Reading the surface of a four-helix bundle, one binder design at a time

A phenylalanine sits on the surface of our target, a four-helix bundle protein from Gemmatimonadota, with leucines nearby and charged side chains farther out. Facing it is an 85-residue minibinder, which a script alters a few substitutions at a time. All structures and binding changes here come from a prediction model, with no laboratory measurements.

Target: MTQTGLPQVTTASDLEDRLVRFGAAICRCINRLPTTRLGLHITSQLLRSATSPAANYAEARAGESQRDFTHKLKLCLKELRETLVWLKLIQELHILRDEQFHKALKEADELVALFVCSVRTLEQRAATTLHKSGIKNQESRMSKHPHRAGSTSLNASP

Starting binder: MSEEEKELEKEFKELEEELKEAQKAIKKSYKKIKKQYKKIRKGSGDYEKNAAKLRNLLDVFKILVGYAEHVFKQLEKIRKKMKKQ

In silico complex, binder last:
Amino acid sequence: MTQTGLPQVTTASDLEDRLVRFGAAICRCINRLPTTRLGLHITSQLLRSATSPAANYAEARAGESQRDFTHKLKLCLKELRETLVWLKLIQELHILRDEQFHKALKEADELVALFVCSVRTLEQRAATTLHKSGIKNQESRMSKHPHRAGSTSLNASP
Amino acid sequence: MSEEEKELEKEFKELEEELKEAQKAIKKSYKKIKKQYKKIRKGSGDYEKNAAKLRNLLDVFKILVGYAEHVFKQLEKIRKKMKKQ
């Protein structure tokens, strides 16, 4: 069972697969859009924005630095937010109303929440590191009691 | 100690601190996973919503571990450079 809730190590390919399946689900939704000018416009936007997150995440994993990793995650989040906006427009216009569309919309919302939490956490920790590094660089001239980045709750849960 | 050696030492210490901060984030993420798992086992609330939240928490955990892995790789590169100095 590869999806146990508590293993110390999980493969990043599981999230990549989730993003690929999401892109596929959106592509199936696109195939059901009308061939009007509006439908073709939404198709064009969603085709790019819904498929890009998987590629950006794969690039994040392949990179050599934590800064590049975080940058690529931000690109994932940006594309997922755009995807969510287009899906909400489809919903508001009642273009799609079936169960498959609602599942895709819910997944987009969950993926946005996931990446918001991750990016926020990493940025907060990077900021804490920068603060402590600045204090460490001055230790020879000053106290050895640098300000602690207090116990930062990473409960930036949606 | 040369200027290059001082700069490598500074980078190494900064990455060590970054790894410690990443480890704290991973530990807090794991606690959230345990809490959510207990909630599911108790049968509280909507199972589908709680299961989706657990899946998201697991994916956040995977992301944080991936970040820490990248920090560790950078530490290894710098350690090799300091060894050659």

The binder's second helix runs across target Phe69, Leu15, Leu114 and Leu122, while its first meets target Arg125, Thr129 and Lys132. Substitutions always refer to the binder. Each design is built on the running best, initially the starting binder, and compared with it.

Design 1. With p.Phe61Ala + p.Leu64Gln + p.Ile78Thr, predicted binding is sharply reduced. On the second helix, Leu64 lay against target Thr121 and Leu122, whereas Gln64 only grazes Thr121. Ala61 loses target Gln8, and position 78 has no lasting contact either way. Removing so much hydrophobic surface probably hurts, perhaps within the binder too.

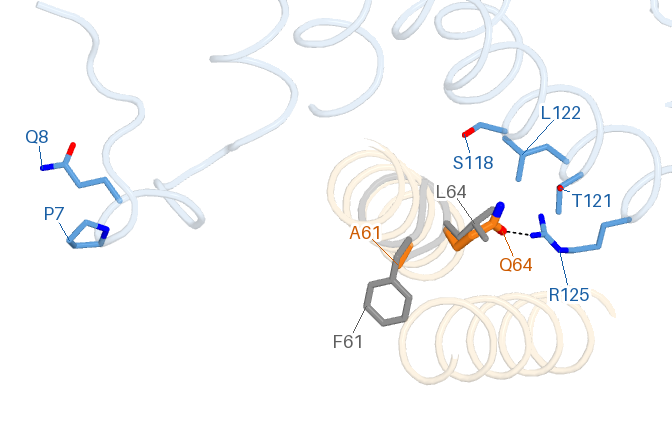
p.Leu64Gln and p.Phe61Ala near target Gln8, Thr121 and Leu122, with old side chains gray, new ones orange and target residues blue. Throughout, dashed lines are the polar contacts of just the one model drawn; the text goes by what most predictions agree on, which may be fewer bonds.

Design 2. The combination p.Lys28Thr + p.Leu58Ala + p.Ile63Leu is expected to be a much weaker binder. The model finds no reliable placement, so new contacts are unknown. Ile63 had nestled among target Leu15, Phe69 and Ser118, where leucine's different branching may fit poorly.

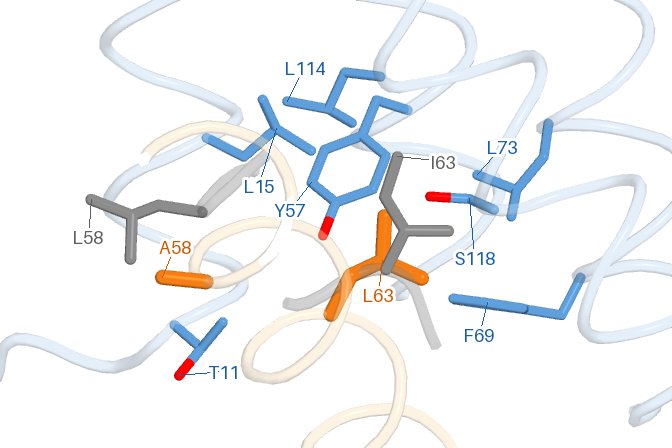
p.Ile63Leu and p.Leu58Ala near target Leu15, Phe69 and Ser118.

Design 3. For p.Lys28Gln + p.Ile33Val + p.Asp59Tyr, predicted affinity decreases steeply. Again the binder's position is uncertain. Asp59 had formed a salt bridge with target Arg18 beside Leu15 and Leu114, so a bulky, uncharged ring there is one suspect.

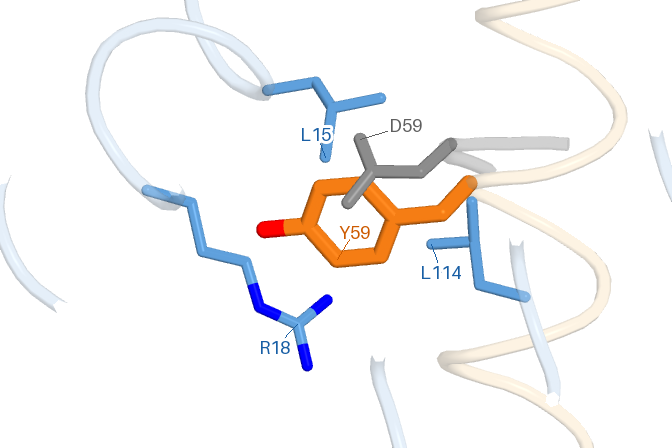
p.Asp59Tyr with target Leu15, Arg18 and Leu114.

Design 4. Next, p.Glu17Ile + p.Leu58Lys + p.His70Phe is predicted to bind more tightly. Phe70 gives up histidine's backbone hydrogen bonds but lies along target Gly63 to Gln66 and against Phe69, a reasonable home for a nonpolar ring. On the first helix, Ile17 trades a salt bridge with target Lys132 for broader contact, while Lys58 has no stable partner. This becomes the running best.

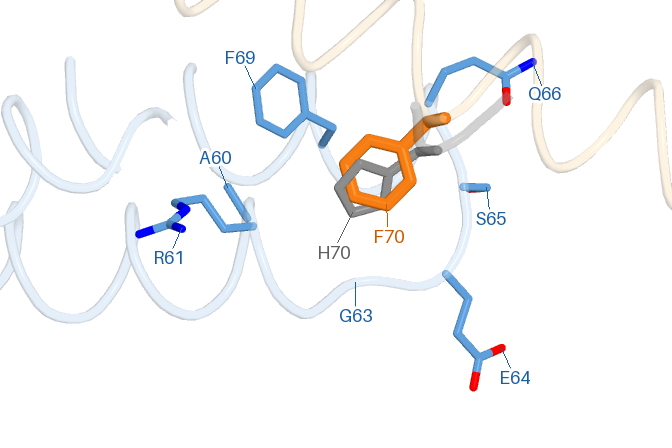
p.His70Phe with target Gly63, Ser65, Gln66 and Phe69.

Design 5. The pair p.Arg55Asn + p.Leu64Tyr is strongly disfavored by the calculation. Asn55 abandons arginine's salt bridges to target Glu107 and Glu110. Tyr64 hydrogen-bonds to target Thr121 but, like glutamine earlier, loses Leu122. Either loss could matter.

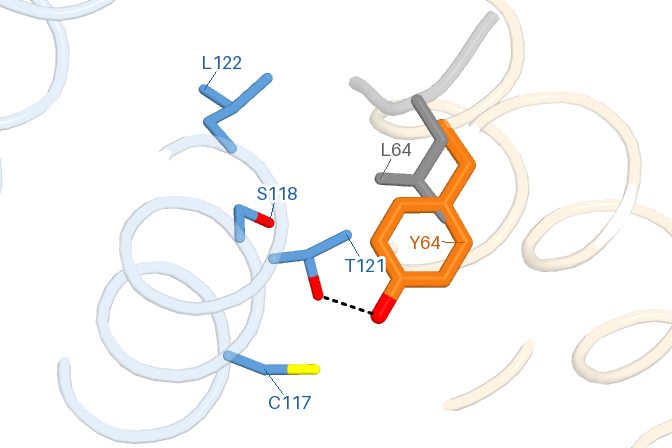
p.Leu64Tyr with target Thr121 and Leu122.

Design 6. Predicted binding is essentially unchanged by p.Ile17Glu + p.Val60Ile + p.Lys62Met. Glu17 recovers its salt bridge, Ile60 keeps target Leu114 but loses Cys117, and Met62 swaps a salt bridge with target Asp14 for contact with Val9. Isoleucine at 17 therefore looks dispensable, unless the other substitutions compensate. The running best stands.

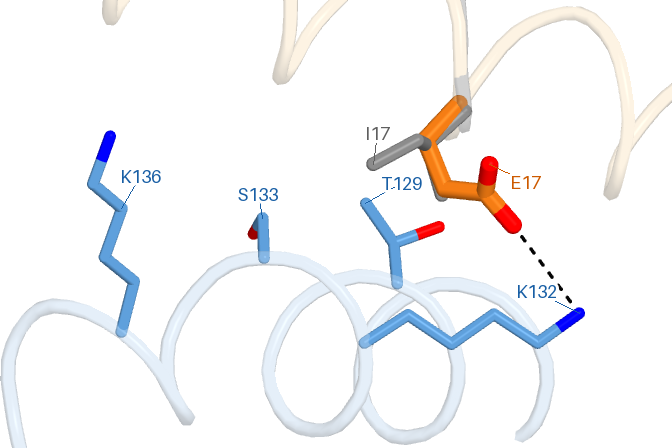
p.Ile17Glu with target Thr129, Lys132, Ser133 and Lys136.

Design 7. With p.Glu21Gln + p.Ala52Leu + p.Val71Leu, the design is predicted to bind far more weakly. No trustworthy arrangement emerges. Glu21 had paired with target Arg125 and Lys132, and neutral glutamine cannot form those salt bridges. The larger leucines might also crowd target Glu110 and Gln66.

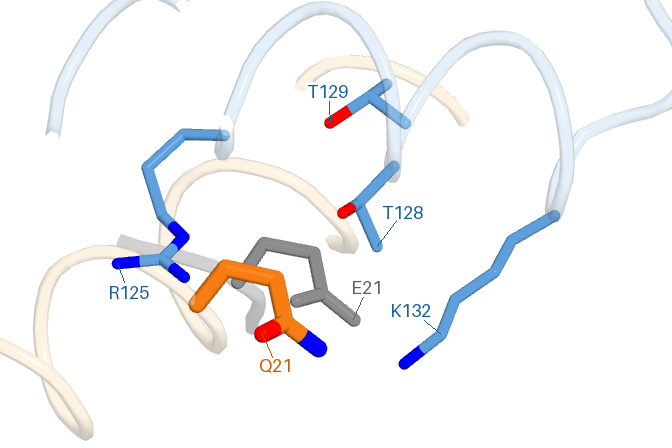
p.Glu21Gln with target Arg125, Thr128 and Lys132.

Design 8. Predicted affinity decreases with p.Leu15Gln + p.Asp59Met + p.Val60Arg. Met59 still touches target Arg18 but has no salt bridge, and Arg60 brings a charge to target Leu114 and Cys117. Binder Leu64 also slips off target Leu122. These changes apparently outweigh a new hydrogen bond from binder Gln15 to target Gln66.

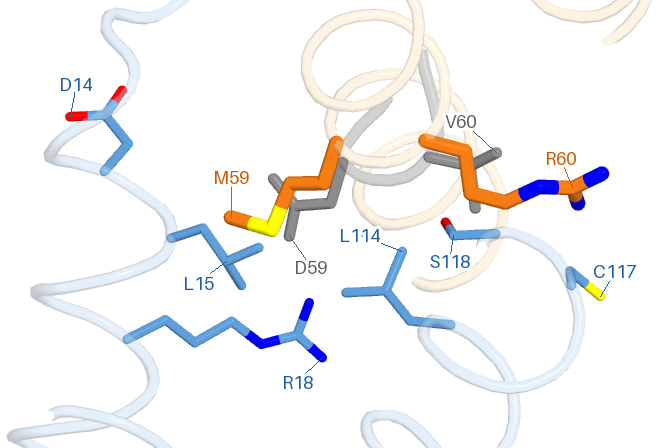
p.Asp59Met and p.Val60Arg near target Arg18, Leu114 and Cys117.

Design 9. For p.Asp59Gln + p.Lys62Val, predicted binding is improved. Gln59 retains target Leu15 and Leu114 and replaces the Arg18 salt bridge with a hydrogen bond. A neutral amide may suit this spot between leucines and a charge. Val62 gives up target Asp14 and only brushes Arg61. Both substitutions enter the running best.

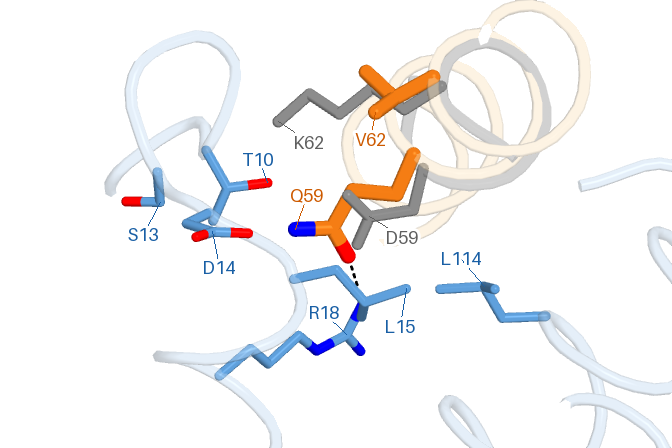
p.Asp59Gln and p.Lys62Val near target Asp14, Leu15, Arg18 and Leu114, with the old binder laid onto the new pose.

Design 10. Introducing p.Gly66Tyr + p.Gln74Thr leaves predicted affinity about level. Where glycine offered almost nothing, Tyr66 reaches target Ala12, Arg61 and Phe69. Thr74 skims only target Gln66, where glutamine also skimmed Glu64 and Ser65. The added contact brings no net benefit, and neither substitution is kept.

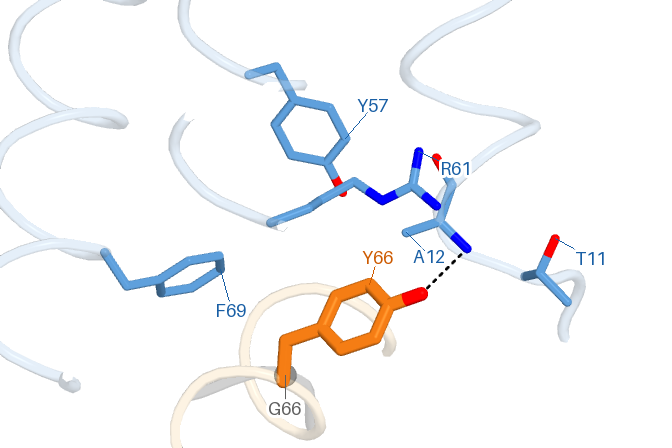
p.Gly66Tyr with target Ala12, Arg61 and Phe69.

Design 11. The design carrying p.Asn56Asp + p.Tyr67Phe is expected to be a far weaker binder. Asp56 gains a salt bridge to target Arg18, but loses asparagine's hydrogen bond to the Glu110 backbone and sits near that residue's negative charge. Phe67 keeps tyrosine's neighbors, target Gln66, Phe69 and Leu122. Repulsion at 56 is the more visible explanation, though the missing hydroxyl may contribute.

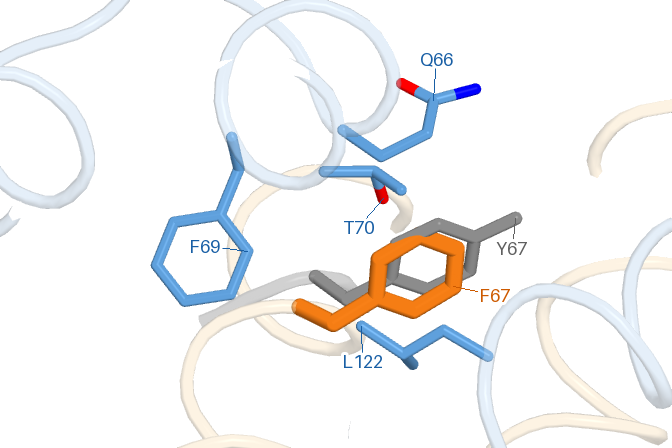
p.Tyr67Phe with target Gln66, Phe69 and Leu122.

Design 12. With p.Glu18Leu + p.Lys28Glu + p.Gly66Met, predicted affinity increases. Met66 reaches target Ala12, Tyr57 and Phe69, plausibly filling nonpolar space that glycine left empty. Leu18 stays against target Gln66 and Thr129 without glutamate's hydrogen bond, and position 28 has no persistent contact before or after. Credit cannot be divided, and all three join the running best.

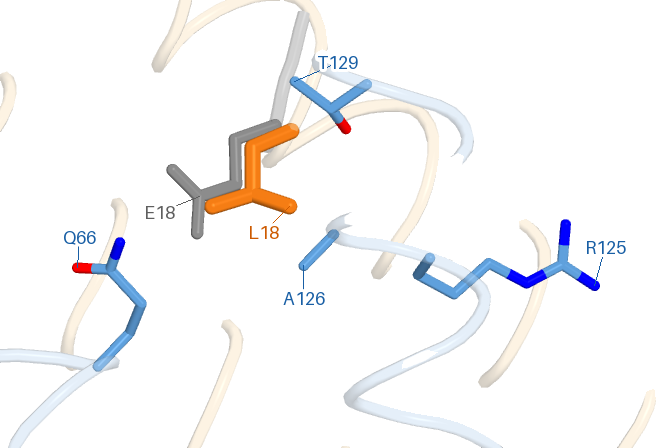
p.Glu18Leu with target Gln66 and Thr129.

Design 13. The set p.Lys34Glu + p.Arg55Trp + p.Phe70Tyr is disfavored by the calculation. Trp55 leans on target Asp14, Leu15 and Arg18 but forfeits both salt bridges, and binder Gln59 loses its hydrogen bond to Arg18. Tyr70 adds hydrogen bonds to the target backbone, apparently too little to compensate. Position 34 stays off the interface.

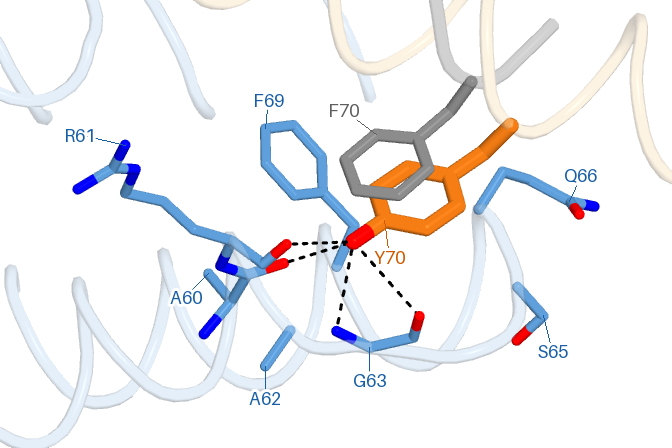
p.Phe70Tyr with target Ala60, Arg61, Gly63 and Phe69.

Design 14. Predicted binding holds roughly steady with p.Glu14Asp + p.Val62Ser. Asp14 of the binder exchanges contact with target Ile135 for a hydrogen bond to Ser133. Val62 had by now settled along the target's loop at Thr10 and Thr11 and onto Ala12, while Ser62 touches Thr11 and hydrogen-bonds to Ala12's backbone. These look like even trades and are not kept.

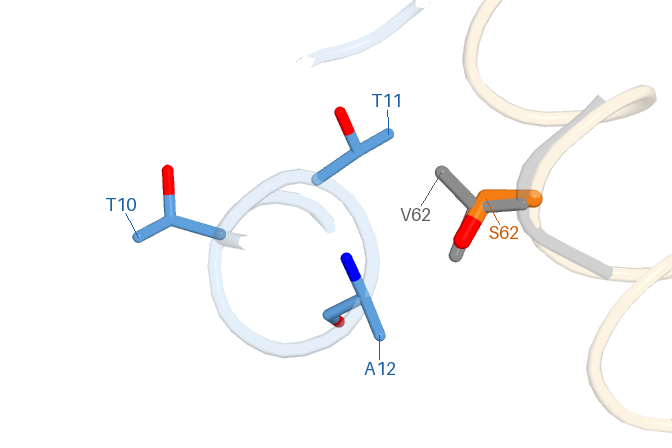
p.Val62Ser with target Thr10, Thr11 and Ala12.

Design 15. The calculation shows no clear preference for p.Lys34Glu + p.Lys58Arg + p.Val62Ile. Arg58 loses lysine's contact with target Thr10, and Ile62 retains only target Ala12, suggesting that this loop contributes little. Glu34 again has no partner, so its presence in design 13 seems an unlikely cause of that decline. Nothing carries forward.

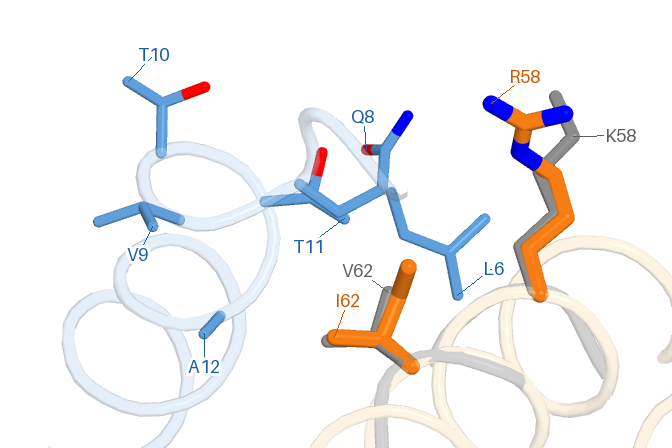
p.Val62Ile and p.Lys58Arg near target Thr10, Thr11 and Ala12.

Design 16. With p.Glu14Val + p.Val60Ile + p.Phe72Ala, predicted affinity is much the same. Ile60 covers target Leu114 and Cys117 as valine did. Val14 makes only glancing contacts around target Ile135, and position 72 has no steady contact. With the central interface preserved, the running best remains.

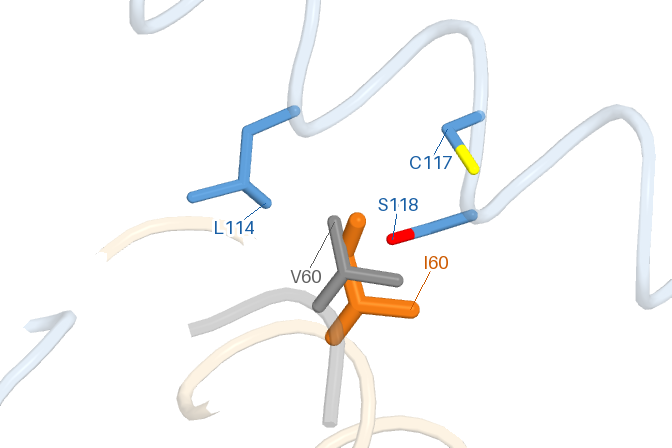
p.Val60Ile with target Leu114, Cys117 and Ser118.

Design 17. Predicted binding is about unchanged for p.Ile33Met + p.Val60Trp + p.Phe70Ile. Trp60 leaves target Leu114 for Cys117, Ser118 and a hydrogen bond to Thr121, while binder Leu64 loses target Leu122. Ile70 keeps only target Ser65 and Phe69, and Met33 lies outside the interface. Gains may offset losses, and none is retained.

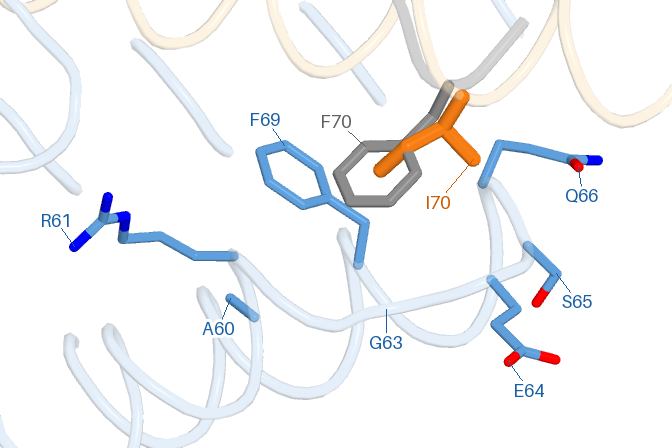
p.Phe70Ile with target Ser65, Gln66 and Phe69.

The overall best is design 12, predicted to bind far more tightly than the start, with a confidently modelled interface. It carries p.Glu17Ile + p.Glu18Leu + p.Lys28Glu + p.Leu58Lys + p.Asp59Gln + p.Lys62Val + p.Gly66Met + p.His70Phe.

Final binder: MSEEEKELEKEFKELEILLKEAQKAIKESYKKIKKQYKKIRKGSGDYEKNAAKLRNLKQVFVILVMYAEFVFKQLEKIRKKMKKQ

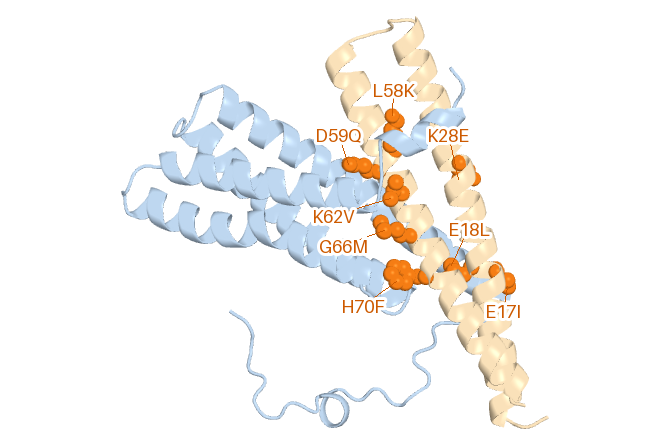
The final complex, with the target pale blue, the binder pale orange and side chains that differ from the start as orange spheres.

So what does this target want? Because substitutions came in groups, each preference is an inference. The predictions favor a hydrophobic strip on the binder's second helix: Ile63, Met66, Tyr67 and Phe70 around target Phe69, Leu64 against target Thr121 and Leu122, and a hydrophobic residue at 60 beside target Cys117.

Around that strip, they favor matched polar partners: binder Arg55 for target Glu107 and Glu110, neutral Asn56 and Gln59 for target Arg18, and Glu21 for target Arg125 and Lys132. Binder positions 14, 17 and 62 appear more forgiving.

The calculations argue against removing the charge at binder positions 21 or 55, placing an acid at 56 or arginine at 60, replacing Leu64 with a polar group, and giving position 59 a side chain that loses its polar link to target Arg18.